Interviewer: The binder covers a largely helical surface of an Rrf2 family transcriptional regulator from Christensenella.

The target sequence is: MKKFQTTLGYALRILYYLGKNGERLATGTEISLALGISYEYLSKVLAKLRENSMIQSEQGRDGGYRIVKGIEQISVYEVIKAIEGTLELYESPKSACKYDGEDEIVRYFNDVKKQMEVYLKEMSVKDLFSQKTYLQERADAAKSC

The starting minibinder, 69 residues long, is: DDDDDDDGSSSSRRRRRAILRAFARYVYIFYELAELANDDDDDEAAEELIEVLESAIDRFVDLLDDEDQ

Folding the sequences together gives this model.
């Protein structure tokens, strides 16, 4: 199954999973089993989330991961930026460039990009998942087995 | 940045590909978000994502048509 095989998809699912746990710490093993992600790949995603201060880790026997702030306070835009780096998917020259018709093309692309980015900035991780219990149902199923 | 190279076909094609690649990343991101939101009949977040994506696709198609010279 190829669903959610991107780093971004896993990051969003991890944040949602941890946000549903409240203050409870979740181990990497727990997250790996709940989301069906290999531990090696999970470690890479967790490192990016930690580097961007979206999760904290606590060391020790009872250590694990927790979200830094609630999923209603984390925009999807912030997660994309943390995982993908800059959102400048195409960095076109501003009006200093001398492309034929490129100013119109650059303008159209920037308008589309801006509209999409505004939407992503106003959508929280909670908003993305709130009307569906998909990840919760899979987590509950995994624990039942 | 240089002037429009005399091999305008190669330089223009390269710019067009860069724009297409950048746009494709946004499309993939929105598809992924819509899939994660998962549909209920009344999933407002998924509907809004789809509307934004459809609008972006329409505008992008217009851009490609204007560059088809």
């Amino acid at each position: 199954m190829k669903k959610f095989q991107t780093t971004l998809g896993y990051a969003l699912r991890i944040l949602y999973y941890l946000g549903k746990n409240g203050e409870r710490l979740a181990t990497g093993t727990e997250i790996s089993l709940a989301l069906g992600i290999s531990y090696e790949y999970l470690s890479k995603v967790l490192a990016k989330l930690r580097e961007n201060s979206m999760i904290q880790s606590e060391q020790g026997r009872d250590g694990g991961y927790r979200i830094v702030k609630g999923i209603e306070q984390i925009s999807v835009y912030e997660v994309i930026k943390a995982i993908e780096g800059t959102l400048e998917l195409y960095e076109s020259p501003k009006s200093a460039c001398k492309y034929d018709g490129e100013d119109e093309i650059v303008r159209y692309f920037n308008d589309v990009k801006k509209q999409m980015e505004v939407y992503l900035k106003e959508m929280s991780v909670k908003d993305l998942f709130s009307q569906k219990t998909y990840l919760q149902e899979r987590a509950d199923a995994a624990k039942s087995c | 940045d240089d002037d429009d190279d005399d091999d305008g076909s190669s330089s223009s094609r390269r710019r067009r590909r860069a724009i297409l690649r950048a746009f494709a990343r946004y499309v993939y991101i929105f598809y992924e978000l819509a899939e994660l939101a998962n549909d209920d009949d009344d999933d407002e977040a998924a509907e809004e994502l789809i509307e934004v994506l459809e609008s972006a696709i329409d505008r992008f198609v217009d851009l490609l048509d204007d560059e088809d010279q």

What does that surface offer?

Designer: A hydrophobic stretch, including the target's Ile105, Phe109, Met116, Tyr119 and Leu128, bordered by polar residues. Two binder helices lie against it. All structures and outcomes here are computed predictions, not assay results.

Interviewer: Each mutant is compared with its parent, the best binder so far. What about Leu33Met with Asp42Thr?

Designer: Leu33, in helix 1, rests against the target's Val76 and Leu128, while loop residue Asp42 grazes its Gln131. The pair is predicted to weaken binding. No reliable pose emerges, so the cause is unclear.

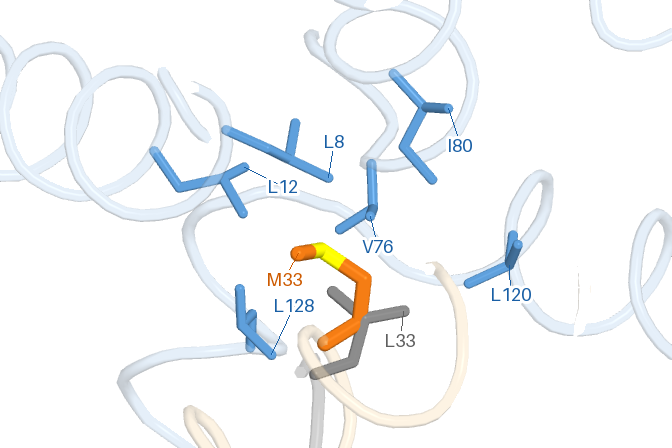
Leu33Met, with the old side chain gray, the new one orange, and target residues including Val76 and Leu128 blue. Only one of the repeated predictions is pictured each time, with dashes for its possible hydrogen bonds; some don't hold up in repeat predictions, and the text doesn't count them.

Interviewer: And Ile29Trp with Val52Trp, one on each helix?

Designer: Ile29 touches the target's Leu8 and Ile80, and Val52 its Tyr119. This mutant comes out behind in the prediction. Its placement is uncertain, but two tryptophans may be too bulky.

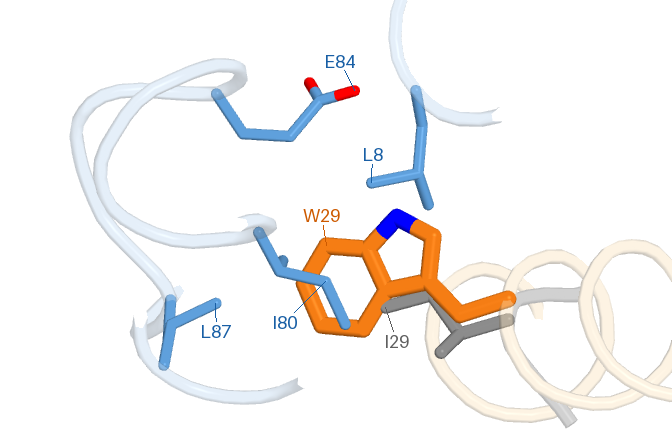
Ile29Trp beside target Leu8 and Ile80.

Interviewer: What does Ala18Arg do?

Designer: Ala18, in helix 1, meets the target's Tyr90. The edit is predicted to be neutral and is not kept. Arginine retains that contact, apparently finding no partner for its charge.

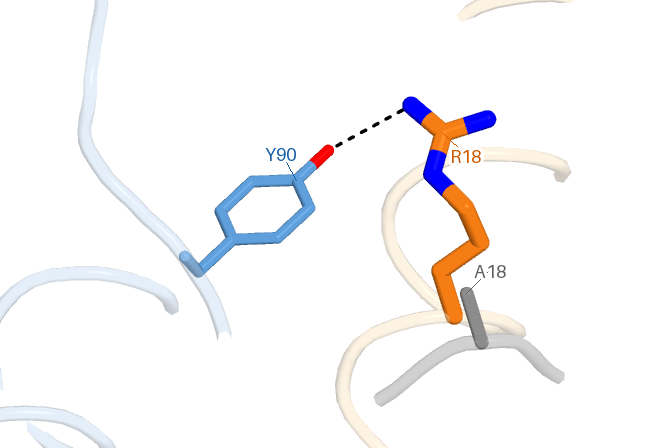
Ala18Arg beside target Tyr90.

Interviewer: How about Ala37Ile with Ala56Gly?

Designer: Ala37 in helix 1 brushes the target's Leu128 and Lys132; Ala56 in helix 2 sits on its Met116. The edits are predicted to impair binding, with no dependable pose. Isoleucine might crowd the interface, or glycine might loosen the helix.

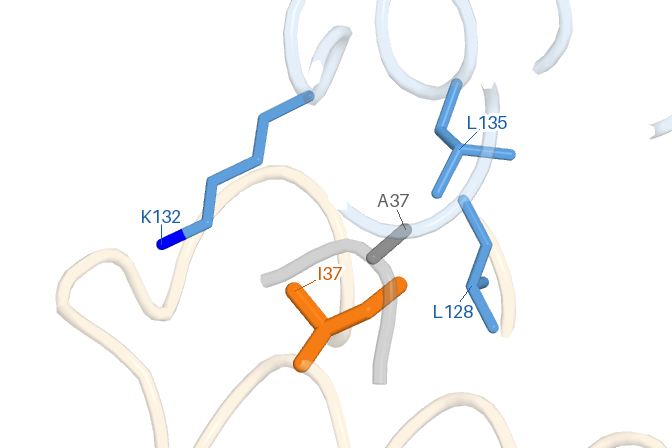
Ala37Ile near target Leu128 and Lys132.

Interviewer: And Ile19Lys, Glu32Arg and Glu67Ala together?

Designer: In helix 1, Ile19 contacts the target's Tyr90, Ile105 and Phe109, and Glu32 hydrogen-bonds to its Thr6 and Gly9 backbone. Glu67, in helix 2, touches its Ile105. The mutant is expected to be a weaker binder. It has no clear pose, though burying a charge or losing those bonds could be costly.

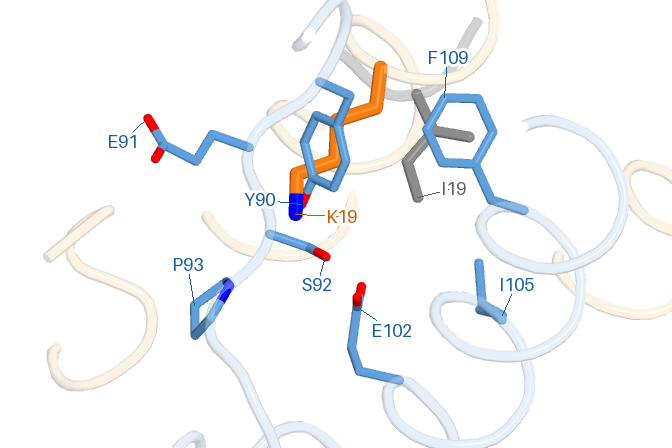
Ile19Lys overlaid on the parent's pose, near target Tyr90, Ile105 and Phe109.

Interviewer: What about Ser12Lys?

Designer: Ser12, in helix 1, has no stable target contact. Predicted binding is essentially unchanged, so the parent stays. Lysine only skims the target's Glu102, probably too lightly to matter.

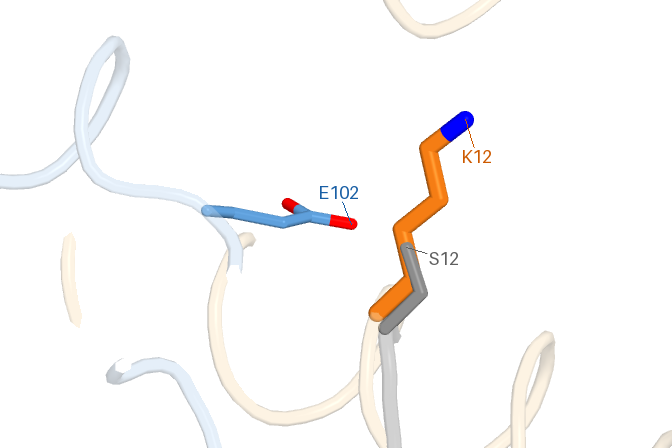
Ser12Lys near target Glu102, with the parent overlaid on the new pose.

Interviewer: And Tyr26Phe with Ala37Leu?

Designer: Tyr26, in helix 1, lies against the target's Leu89, Lys113 and Met116 and hydrogen-bonds to its Glu117; Ala37 brushes its Leu128 and Lys132. The pair is predicted to be deleterious. Without a trustworthy pose, the missing hydroxyl and the bulk at 37 are both possible causes.

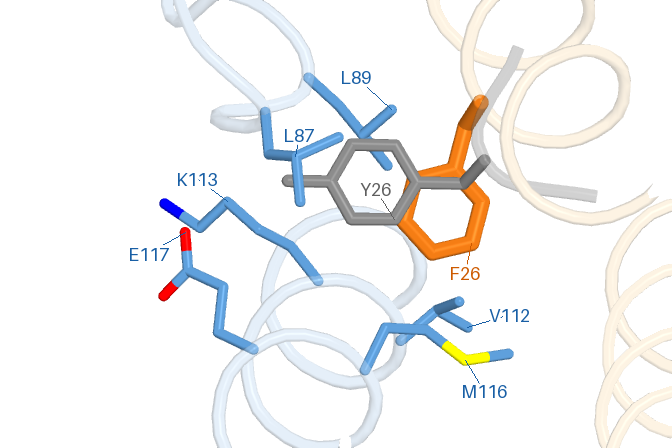
Tyr26Phe among target Leu89, Lys113, Met116 and Glu117.

Interviewer: What happens with Ile19Trp and Ala37Trp?

Designer: Ile19 occupies the patch around the target's Phe109, and Ala37 borders its Leu128. The mutant falls behind in the prediction and cannot be placed reliably. Either site may lack room for tryptophan.

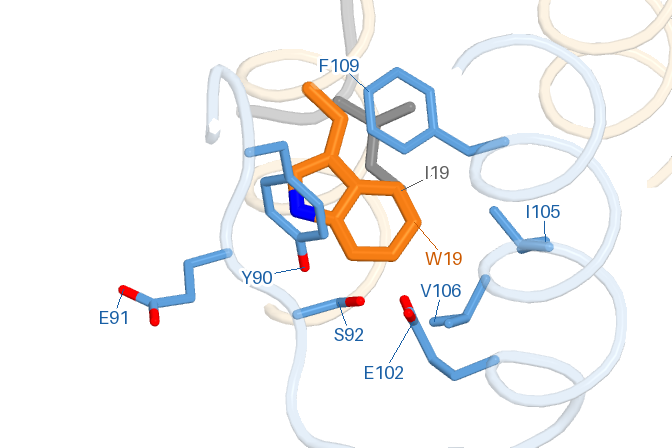
Ile19Trp overlaid on the parent's pose, near target Tyr90, Ile105 and Phe109.

Interviewer: And Asp42Tyr with Glu48Val?

Designer: Asp42 grazes the target's Gln131, and Glu48 in helix 2 hydrogen-bonds to its Tyr119. These edits are predicted to weaken binding. The pose is unresolved, but valine's inability to make that bond may contribute.

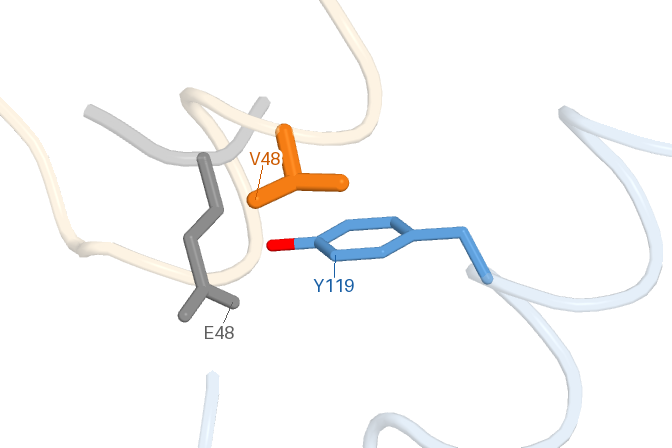
Glu48Val overlaid on the parent's pose, beside target Tyr119.

Interviewer: What about Ser12Lys combined with Asp66Arg and Glu67Ser?

Designer: Neither Ser12 nor helix 2's Asp66 steadily contacts the target, while Glu67 touches its Ile105. The combination is predicted to improve binding and becomes the parent. Ser67 keeps that contact, Arg66 lightly meets the target's Glu104 and Tyr108, and Lys12 stays free. Less negative charge near an acidic target patch may help, although Ser12Lys alone changes little.

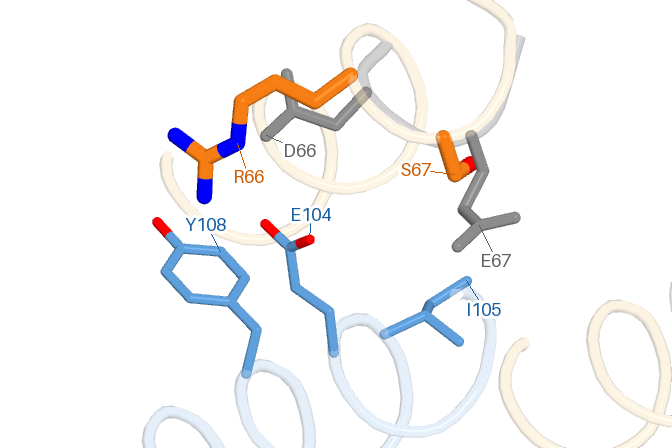
Glu67Ser and Asp66Arg near target Glu104, Ile105 and Tyr108, with the old binder overlaid on the new pose.

Interviewer: What does Asp42Asn do?

Designer: Asp42 now grazes the target's Gln131 and Lys132. The edit is predicted to strengthen binding greatly and is carried forward. Asn42 hydrogen-bonds to the target backbone at Asp127, Leu128 and Ser130, and nestles against its Phe129 and Gln131. The likely reason is that an amide can donate hydrogen bonds to backbone carbonyls, which aspartate cannot.

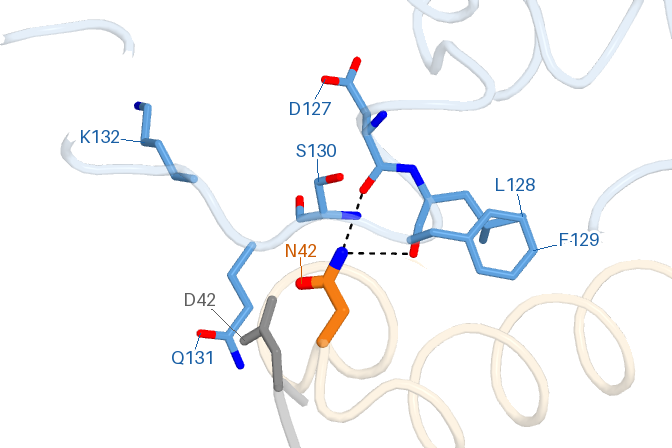
Asp42Asn beside target residues Asp127 through Lys132.

Interviewer: And Ala56Ser?

Designer: Ala56 sits on the target's Met116. The edit is predicted to be neutral and is set aside. Serine holds that contact and hydrogen-bonds to the target's Gln115, perhaps merely replacing a bond to water.

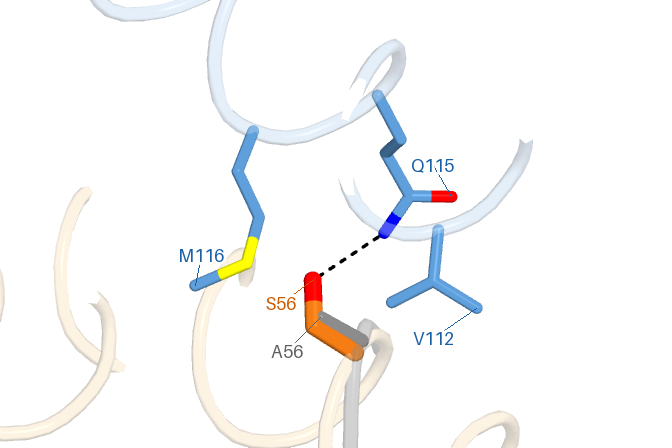
Ala56Ser near target Val112, Gln115 and Met116.

Interviewer: How about Leu36Ile, Glu44Lys and Arg59Lys?

Designer: Leu36, in helix 1, contacts the target's Gly9 and Arg13. In helix 2, Glu44 skims its Lys132, while Arg59 touches its Val112 and hydrogen-bonds to Gln115. The mutant comes out level in the prediction, so the parent stays. Ile36 shifts to the target's Leu128 and Phe129, Lys44 has no lasting partner, and Lys59 preserves arginine's contacts, suggesting an even trade.

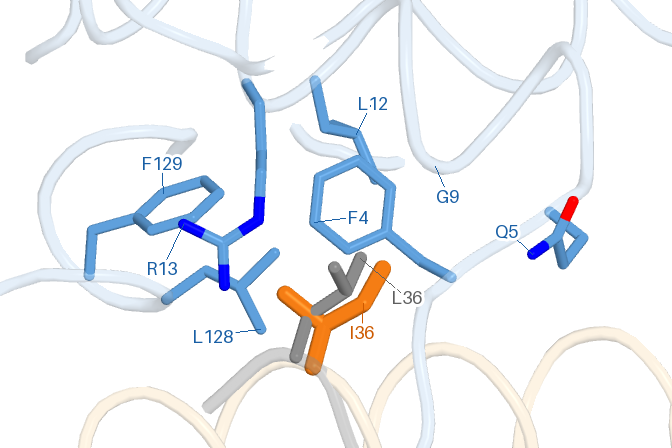
Leu36Ile among target Gly9, Arg13, Leu128 and Phe129.

Interviewer: And Arg15Asn, Ala37Val and Leu49Ser?

Designer: Arg15, in helix 1, leans on the target's Tyr99, Ala37 brushes its Leu128, and Leu49 in helix 2 covers its Tyr119 and Met123. This is expected to be a much weaker binder, and no convincing pose appears. Losing leucine's hydrophobic cover is one plausible cause, but no edit is isolated.

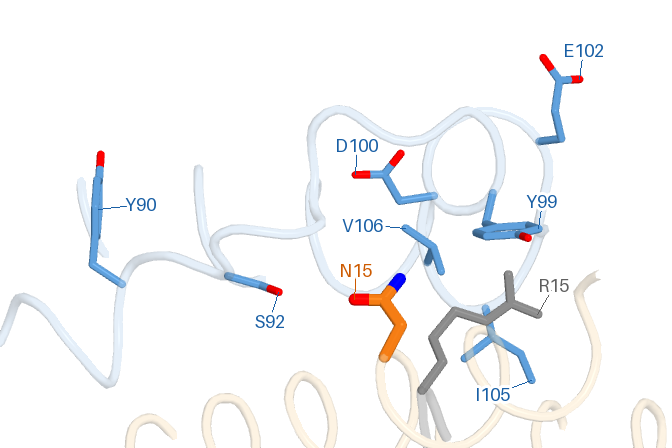
Arg15Asn near target Tyr99 and Glu102.

Interviewer: What about Arg59Ile with Leu63Gly?

Designer: Arg59 engages the target's Val112 and Gln115, and Leu63, a turn along, its Ile105, Tyr108 and Phe109. The pair is predicted to be beneficial and is kept. Ile59 lies against the target's Tyr108 and Val112. Gly63 makes little contact, but the binder's Ile19 and Phe60 now reach target Ile105, so the hydrophobic surfaces may fit together better.

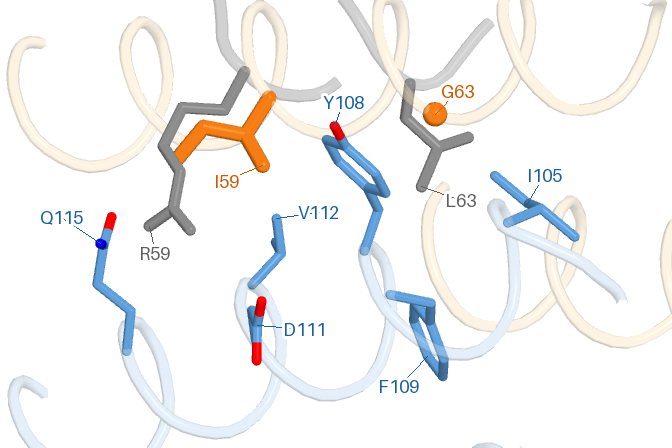
Arg59Ile and Leu63Gly near target Ile105, Tyr108 and Val112.

Interviewer: And Phe30Tyr, Leu49Phe and Ile59Leu?

Designer: Phe30, in helix 1, contacts the target's Met116, Tyr119 and Leu120; Leu49 its Tyr119 and Met123; Ile59 its Tyr108 and Val112. The mutant comes out far behind in the prediction. Tyr30 adds a hydrogen bond to the target's Met116 backbone and Phe49 reaches its Leu128, but Leu59 makes only glancing contact. The binder's Leu33 and Asn42 also lose packing, so the larger side chains may displace their neighbors.

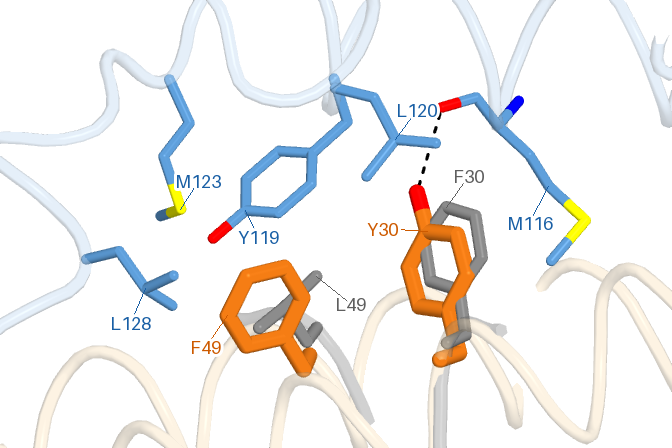
Phe30Tyr and Leu49Phe near target Met116, Tyr119, Met123 and Leu128.

Interviewer: What does Ala56Ser do in this parent?

Designer: Ala56 still rests on the target's Met116. The edit is again predicted to be neutral and is not kept. The hydrogen bond to target Gln115 returns, seemingly without net benefit.

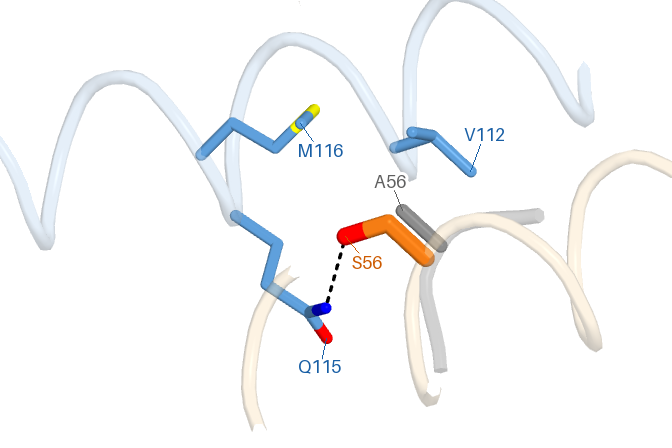
Ala56Ser beside target Val112, Gln115 and Met116.

Interviewer: Which design is best overall?

Designer: The one carrying Ser12Lys, Asp42Asn, Arg59Ile, Leu63Gly, Asp66Arg and Glu67Ser. It is expected to be a far stronger binder than the start, with a confidently modelled interface.

Its sequence is: DDDDDDDGSSSKRRRRRAILRAFARYVYIFYELAELANDDDNDEAAEELIEVLESAIDIFVDGLDRSDQ

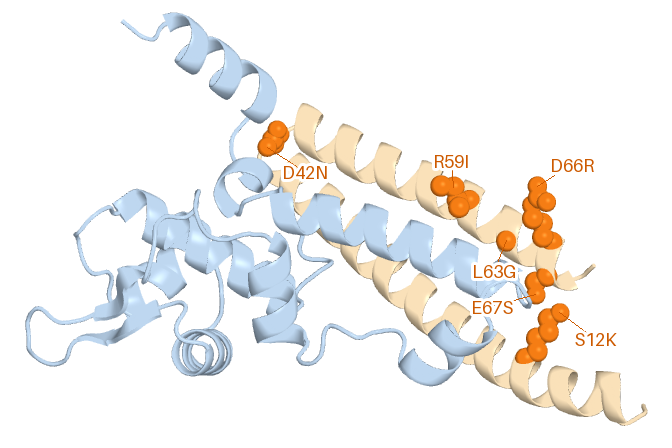
The final complex, with the target pale blue, the binder pale orange and side chains that differ from the start as orange spheres.

Interviewer: So what does this target want from a binder?

Designer: The predictions favor a hydrophobic face: binder Ile19, Phe23 and Phe60 around target Phe109, binder Phe30 and Leu49 around target Tyr119, and binder Ile29 and Leu33 on target Ile80 and Val76. Binder Ile59, paired with Gly63, suits target Tyr108 and Val112.

Among polar contacts, the clearest preference is for asparagine at binder position 42, bonding to the target's backbone. The binder's Arg25, Tyr26, Glu32 and Glu48 pair with target Glu84, Glu117, Thr6 and Tyr119, respectively, and less acidic residues at binder positions 66 and 67 appear helpful.

The predictions discourage extra bulk at binder positions 29, 30, 37 and 52, lysine or tryptophan at 19, and serine or phenylalanine at 49, though all these warnings come from combined edits. An added hydrogen bond, as at 56, does not by itself ensure better predicted binding.